Designing a nanobody against a RidA family protein

The target was a RidA family protein from Nocardiaceae: MNIDRRITLPQVRAADRMCGTTPGLRVGPFVYVSGVVGTLDDGSLVAEDAGTQARQALANAIAVVNQLGGSAADVVRTRVYLASMDDVAAVASAHQAVFGDHLPSCGAFVQVAGLYRGARVEIECDAVVIA

The starting binder was a nanobody of 118 residues: QVKLEESGGGLVQAGGSLRLSCAASGSLSSFFYVGWFRQAPGKEREFVADIFIETNGTYYADSVKGRFTIYRDNYKNTVYLQMNSLKPEDTAVYYCNAVGLNGGQHYWGQGTQVTVSS

The predicted pose of the binder on its target:
Amino acid sequence: MNIDRRITLPQVRAADRMCGTTPGLRVGPFVYVSGVVGTLDDGSLVAEDAGTQARQALANAIAVVNQLGGSAADVVRTRVYLASMDDVAAVASAHQAVFGDHLPSCGAFVQVAGLYRGARVEIECDAVVIA
Amino acid sequence: QVKLEESGGGLVQAGGSLRLSCAASGSLSSFFYVGWFRQAPGKEREFVADIFIETNGTYYADSVKGRFTIYRDNYKNTVYLQMNSLKPEDTAVYYCNAVGLNGGQHYWGQGTQVTVSS
Repeated sequence: MNIDRRITLPQVRAADRMCGTTPGLRVGPFVYVSGVVGTLDDGSLVAEDAGTQARQALANAIAVVNQLGGSAADVVRTRVYLASMDDVAAVASAHQAVFGDHLPSCGAFVQVAGLYRGARVEIECDAVVIA
Repeated sequence: QVKLEESGGGLVQAGGSLRLSCAASGSLSSFFYVGWFRQAPGKEREFVADIFIETNGTYYADSVKGRFTIYRDNYKNTVYLQMNSLKPEDTAVYYCNAVGLNGGQHYWGQGTQVTVSS
């Protein structure tokens, strides 16, 4: 595989530089988005509730897909990490609002022991951009 | 440069209605979502509602669900928030917020005051 076909977004987040990650990268048609939480442009969480955090996290993840030449329609998989399964219905509702019945993705909703910056939800996604 | 201009705020009695408008200087298709936040004096800014532009998917804060409706007009590049059954606790400055597709940049309006008297 020719390494020059790899597009990597700049490590603009301090955590990316510390961990050796990128907000996102693309290899050919394949787009990979690192986990994001539901932050606003000032770095603060959008809200205390998990549903609103999930909506914002999805927006932030899809913005990375857009930077790499894709759209929400190209997302094939989301991985949703929850601080508590008590939040699953609210987070699923936010996920449904973005993808709905005509843009369904593969997905998994998994509870974890803790999340970055005390978030209630973190989401990563994969996309496939077909010409 | 993208600009968001809110209008439609004002003074209204409890139980009344208002419709807020957020007019974008460019096409709505350049955004992932457009929505509304509000901030009452001495309180944190809180999410109200938004609309995902690609699919028209909408999401509402629990405190406004069933009373507020968000929708858009692509010809006017405007997003509306219809606010019904207003309560004194809805009193706040309402800010339009949008996230652009290119780079995920956030845009904020200057805000419009909504005051609900009892």

The site was a largely helical face of the target, combining the nonpolar A59, I62, A63, A94, A97 and V98 with the charged R55 and polar N66, and bordered by loops carrying L40, D41, H102 and L103. At the start, the binder's F32, F52 and Y59 lay against the helices, its D50 formed a salt bridge with target R55, and its F37, H106 and W108 gathered around target L40. Residues are numbered sequentially along each chain, without an antibody scheme. All structures and outcomes here were computed, not measured.

The first variant combined F32Y in CDR1 with G104L in CDR3, and predicted binding decreased. F32 had packed against the target's L58, A59 and I62, while G104 only grazed A63. The variant could not be placed reliably. A hydroxyl may have suited the nonpolar patch poorly, or leucine may have fitted badly at 104. The starting design remained the current lead.

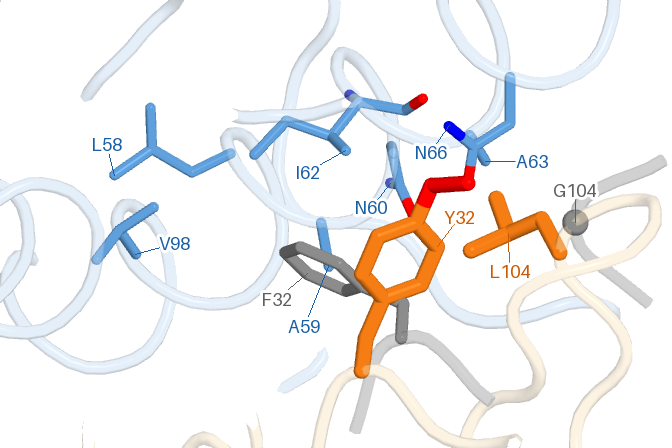
F32Y and G104L near target L58, A59, I62 and A63, with old side chains in gray, new ones in orange and target residues in blue. In every panel, a dashed line is a polar contact in that particular model; the discussion ignores those that don't recur across predictions.

T55S, in CDR2, gave a predicted interface far better than the current lead's. Threonine had rested on the target's H102 and L103, whereas serine hydrogen-bonded to the backbone of A97 and V98. Removing a methyl group probably let the hydroxyl reach the end of that helix. Nearby, the binder's F52 gained contact with A97 and its E54 bonded to the backbone of A72, although its Y33 lost contacts with Q56 and A59. T55S was carried forward.

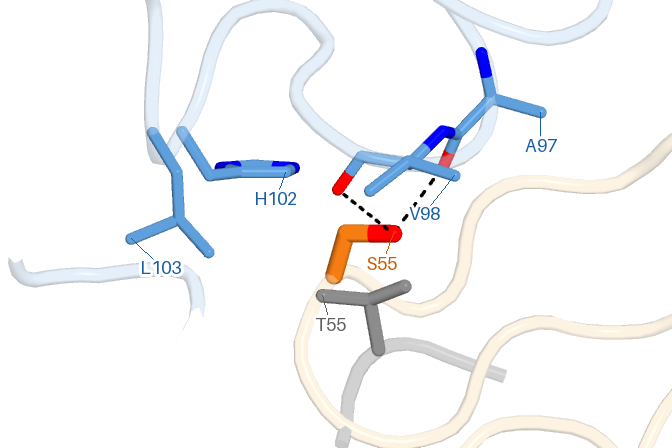
T55S with target A97, V98, H102 and L103.

G103T, in CDR3, seemed to diminish predicted affinity. Glycine had barely reached the target's D41 and A63, and threonine merely brushed Q67. Elsewhere, the binder's F32 lost L58 and its E54 lost A72, while Y33 and F37 gained packing. Glycine may have allowed a loop shape that larger residues disfavor. The substitution was dropped.

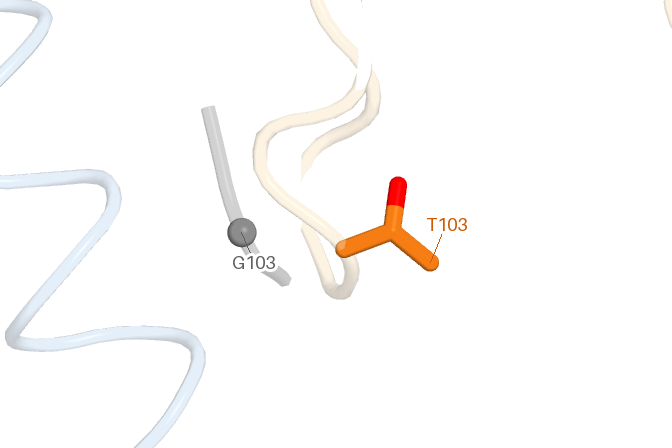
G103T, with the old binder laid onto the new pose and no target residue close enough to be drawn.

With F52R, in CDR2, modelled binding was much weaker than that of the current lead. The phenyl ring had covered the target's A97 and V98, and no dependable pose emerged with arginine. A positive charge was probably ill suited to a nonpolar patch close to the target's own R55. F52 stayed.

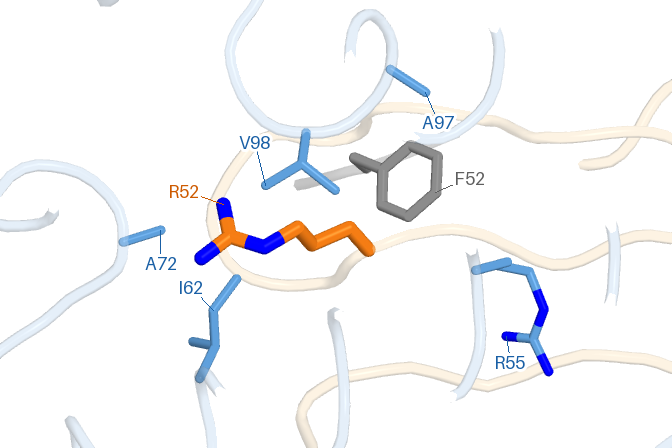
F52R with target R55, I62, A72, A97 and V98.

Y59N, also in CDR2, was predicted to be highly detrimental to binding. Tyrosine had spanned the target's G51, R55, S93 and A94, across two helices. The variant had no trustworthy pose, plausibly because asparagine was too short and polar to replace that broad ring. Y59 was retained.

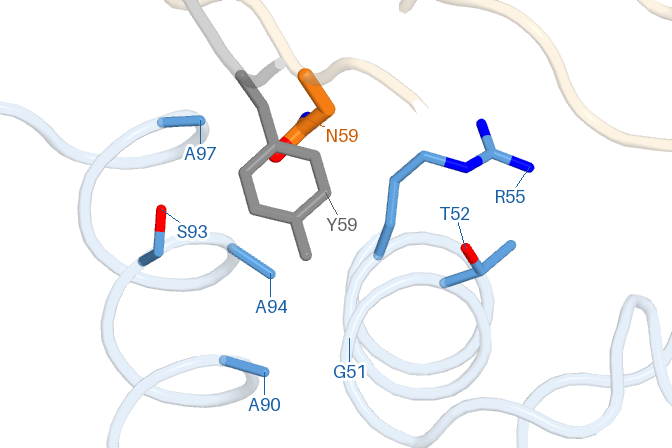
Y59N near target G51, R55, S93 and A94.

Together, Y33D in CDR1 and G57D in CDR2 greatly destabilized the modelled complex. In the current lead, Y33 packed against target R55 and hydrogen-bonded to it, and G57 just touched A97. No reliable pose was found. Aspartate might seem a natural partner for arginine, but the binder's D50 already filled that role, and further charges may have been costly to bury. Neither substitution could be blamed alone, and neither was kept.

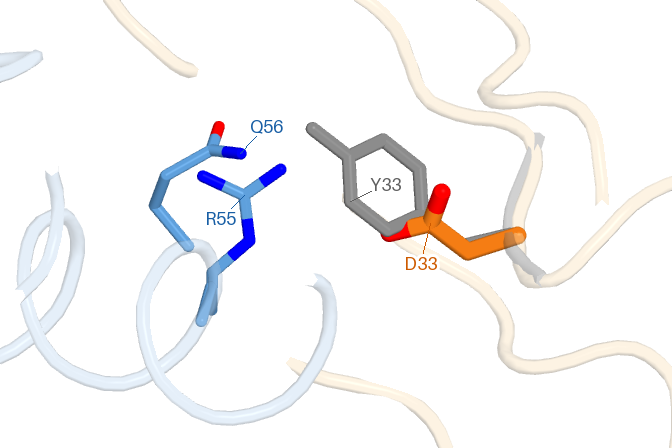
Y33D near target R55 and Q56, with the variant laid onto the earlier design's pose.

Pairing Y33F with F52Y brought a large decrease in predicted binding. This removed the hydroxyl that bonded to target R55 and added one to the ring lying on A97 and V98. Both rings survived, yet the variant could not be positioned with confidence. Either change could have upset the match of polar and nonpolar groups, and the pair was discarded.

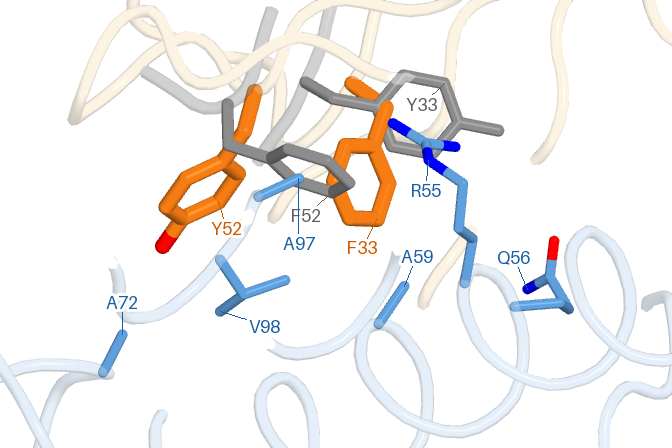
Y33F and F52Y near target R55, A97 and V98.

L101K with G103Y, both in CDR3, gave a predicted interface worse than the current lead's. The backbone of L101 had hydrogen-bonded to target N66, whereas lysine only packed against it. Tyrosine at 103 scarcely touched Q67, and the binder's E54 lost a bond to the backbone of A73. The added bulk apparently bought little, and the current lead stood.

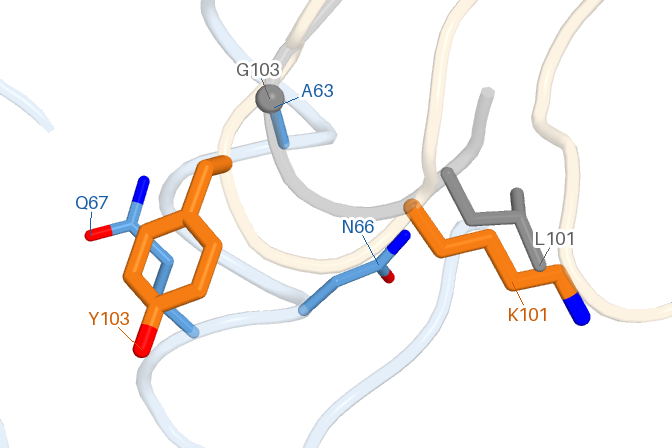
L101K and G103Y with target A63, N66 and Q67.

S55Y seemed to diminish predicted affinity sharply. Serine had bonded to the target backbone at A97 and V98, and tyrosine yielded no convincing pose. Serine, threonine and tyrosine all carry a hydroxyl, so their order suggested that size mattered here, with the smallest fitting best. S55 stayed.

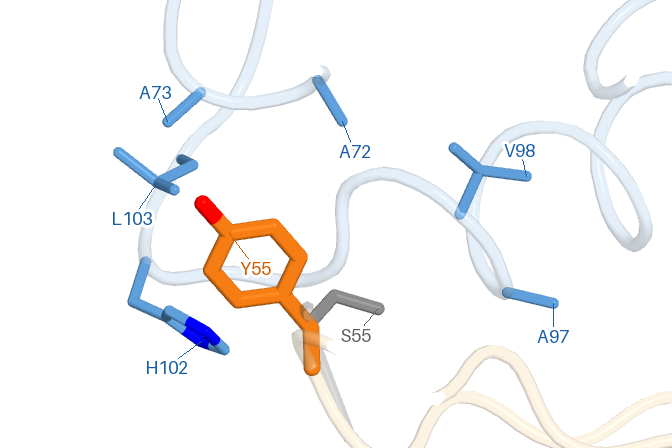
S55Y near target A97, V98, H102 and L103.

The variant carrying F32D and L101M had far weaker computed binding than the current lead. F32 had packed on the target's L58, A59, I62 and V98, and L101 had bonded through its backbone to N66. The variant's placement was uncertain. A carboxylate on that nonpolar patch was the likelier problem, though methionine was not tested separately. Both were dropped.

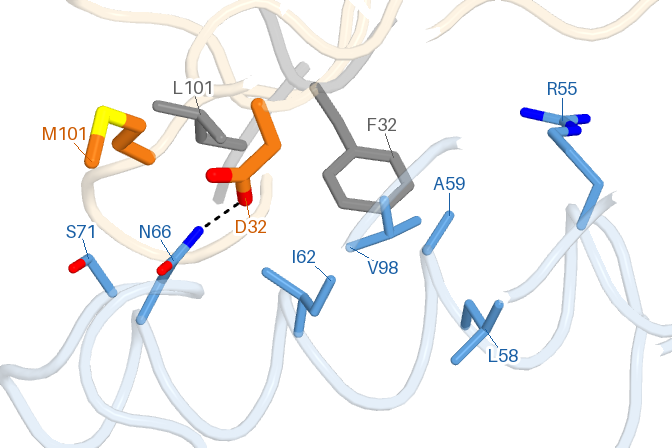
F32D and L101M near target L58, A59, I62, N66 and V98.

Y33F alone was predicted to be very detrimental. It removed only the hydroxyl that bonded to target R55, yet left no reliable pose. A wholly nonpolar ring was perhaps a poor neighbor for that arginine. This substitution could also account for the earlier result with F52Y, leaving that one's effect unknown. The current lead was unchanged.

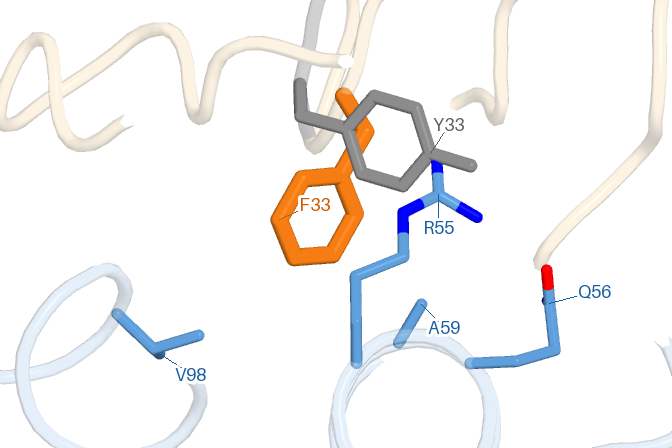
Y33F with target R55, Q56, A59 and V98.

N102L with G104P, in CDR3, stabilized the modelled complex. Both original residues had barely met the target. Leucine now packed on the target's N66 and bonded through its backbone to Q67, while proline settled against A59, N60 and A63. Proline restricts the backbone and may also have steadied the loop, something leucine at 104 could not have done in the same way. The credit could not be divided, and both were carried forward.

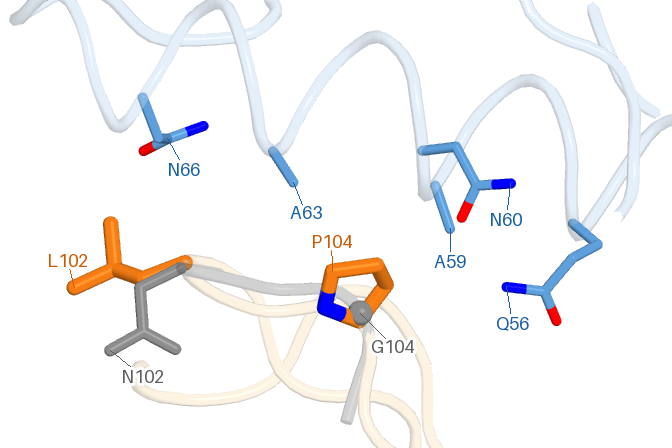
N102L and G104P near target A59, N60, A63 and N66.

With F32M and L101Y, predicted binding decreased. Methionine kept the target's A59 and I62 and added A63, but gave up L58 and V98. L101 had by now only packed on N66, whereas tyrosine added hydrogen bonds to N66 and the backbone of G70. Elsewhere, the binder's F52 lost A97 and its S55 lost packing on V98, while Y33, F47 and D50 gained contacts. These mixed changes did not clearly explain the result, and the pair was set aside.

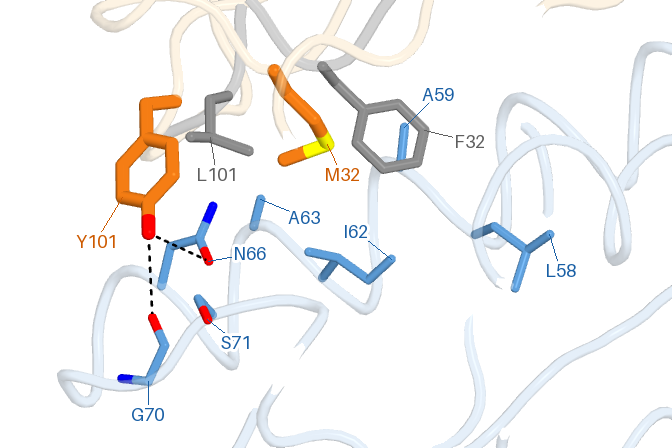
F32M and L101Y near target A59, I62, A63, N66 and G70.

F32V with Y33N gave a predicted interface better than the current lead's. Valine packed on the target's A59, I62 and A63, just as methionine had. Y33 had only grazed R55 in this lead, and asparagine, also neutral and polar, lightly touched R55 and A59. The binder's F37, F47 and D50 gained packing on V46, T52 and R55 respectively, while L102 lost N66 and Q67 and H106 lost a bond to Q56. Smaller CDR1 side chains may have let the framework sit closer, though the contacts alone did not settle this. Both were carried forward.

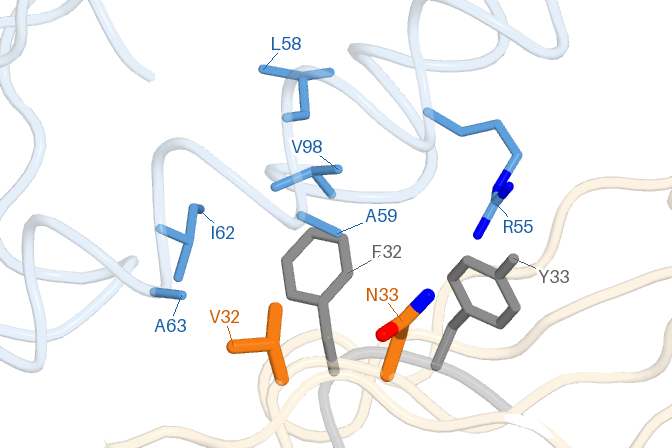
F32V and Y33N near target R55, A59, I62 and A63.

N33K with H106M, in CDR1 and CDR3, seemed to reduce predicted affinity greatly. N33 had lain near target R55, and H106 had packed on L40 and D41. No credible pose resulted. Lysine may have been repelled by the arginine, or methionine may have been a poorer neighbor for D41. Neither was kept.

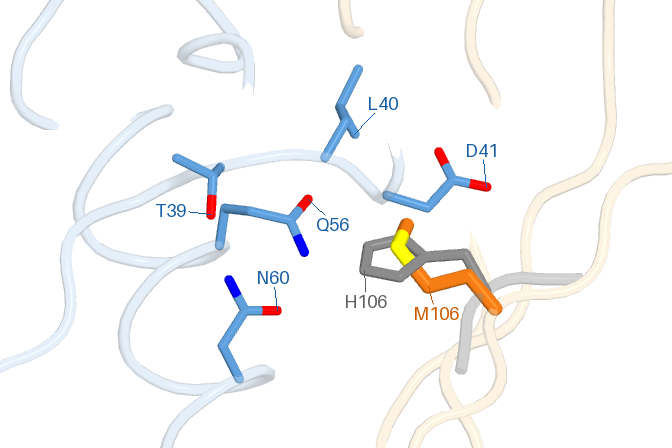
H106M near target L40 and D41, with the variant laid onto the earlier design's pose.

The best design carried F32V, Y33N, T55S, N102L and G104P. It had a confidently modelled interface and was predicted to bind far better than the start: QVKLEESGGGLVQAGGSLRLSCAASGSLSSFVNVGWFRQAPGKEREFVADIFIESNGTYYADSVKGRFTIYRDNYKNTVYLQMNSLKPEDTAVYYCNAVGLLGPQHYWGQGTQVTVSS

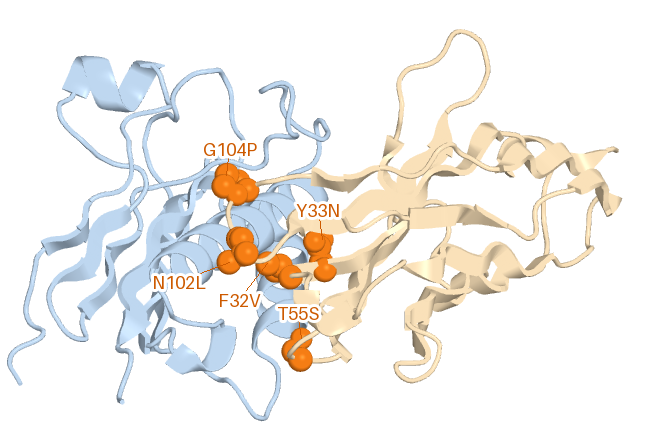
The whole final complex, with the target in pale blue, the binder in pale orange and side chains that differ from the start as orange spheres.

For this target, the predictions favored a binder anchored by CDR2: phenylalanine at 52 over target A97 and V98, a small serine at 55 bonding to their backbone, and a broad aromatic at 59 across G51, R55, S93 and A94. The binder's D50 paired with target R55, its E54 bonded around S71 to A73, and its F37, H106 and W108 held the loop around L40 and D41, although none of these was tested alone.

Judged mostly from paired substitutions, the predictions also favored a compact nonpolar residue at binder position 32 against target A59, I62 and A63, a neutral polar one at 33, and leucine, leucine, glycine and proline from 101 to 104. They disfavored arginine at 52, bulk at 55, a short polar residue at 59 and phenylalanine at 33 and, less certainly, charges at 32, 33 or 57.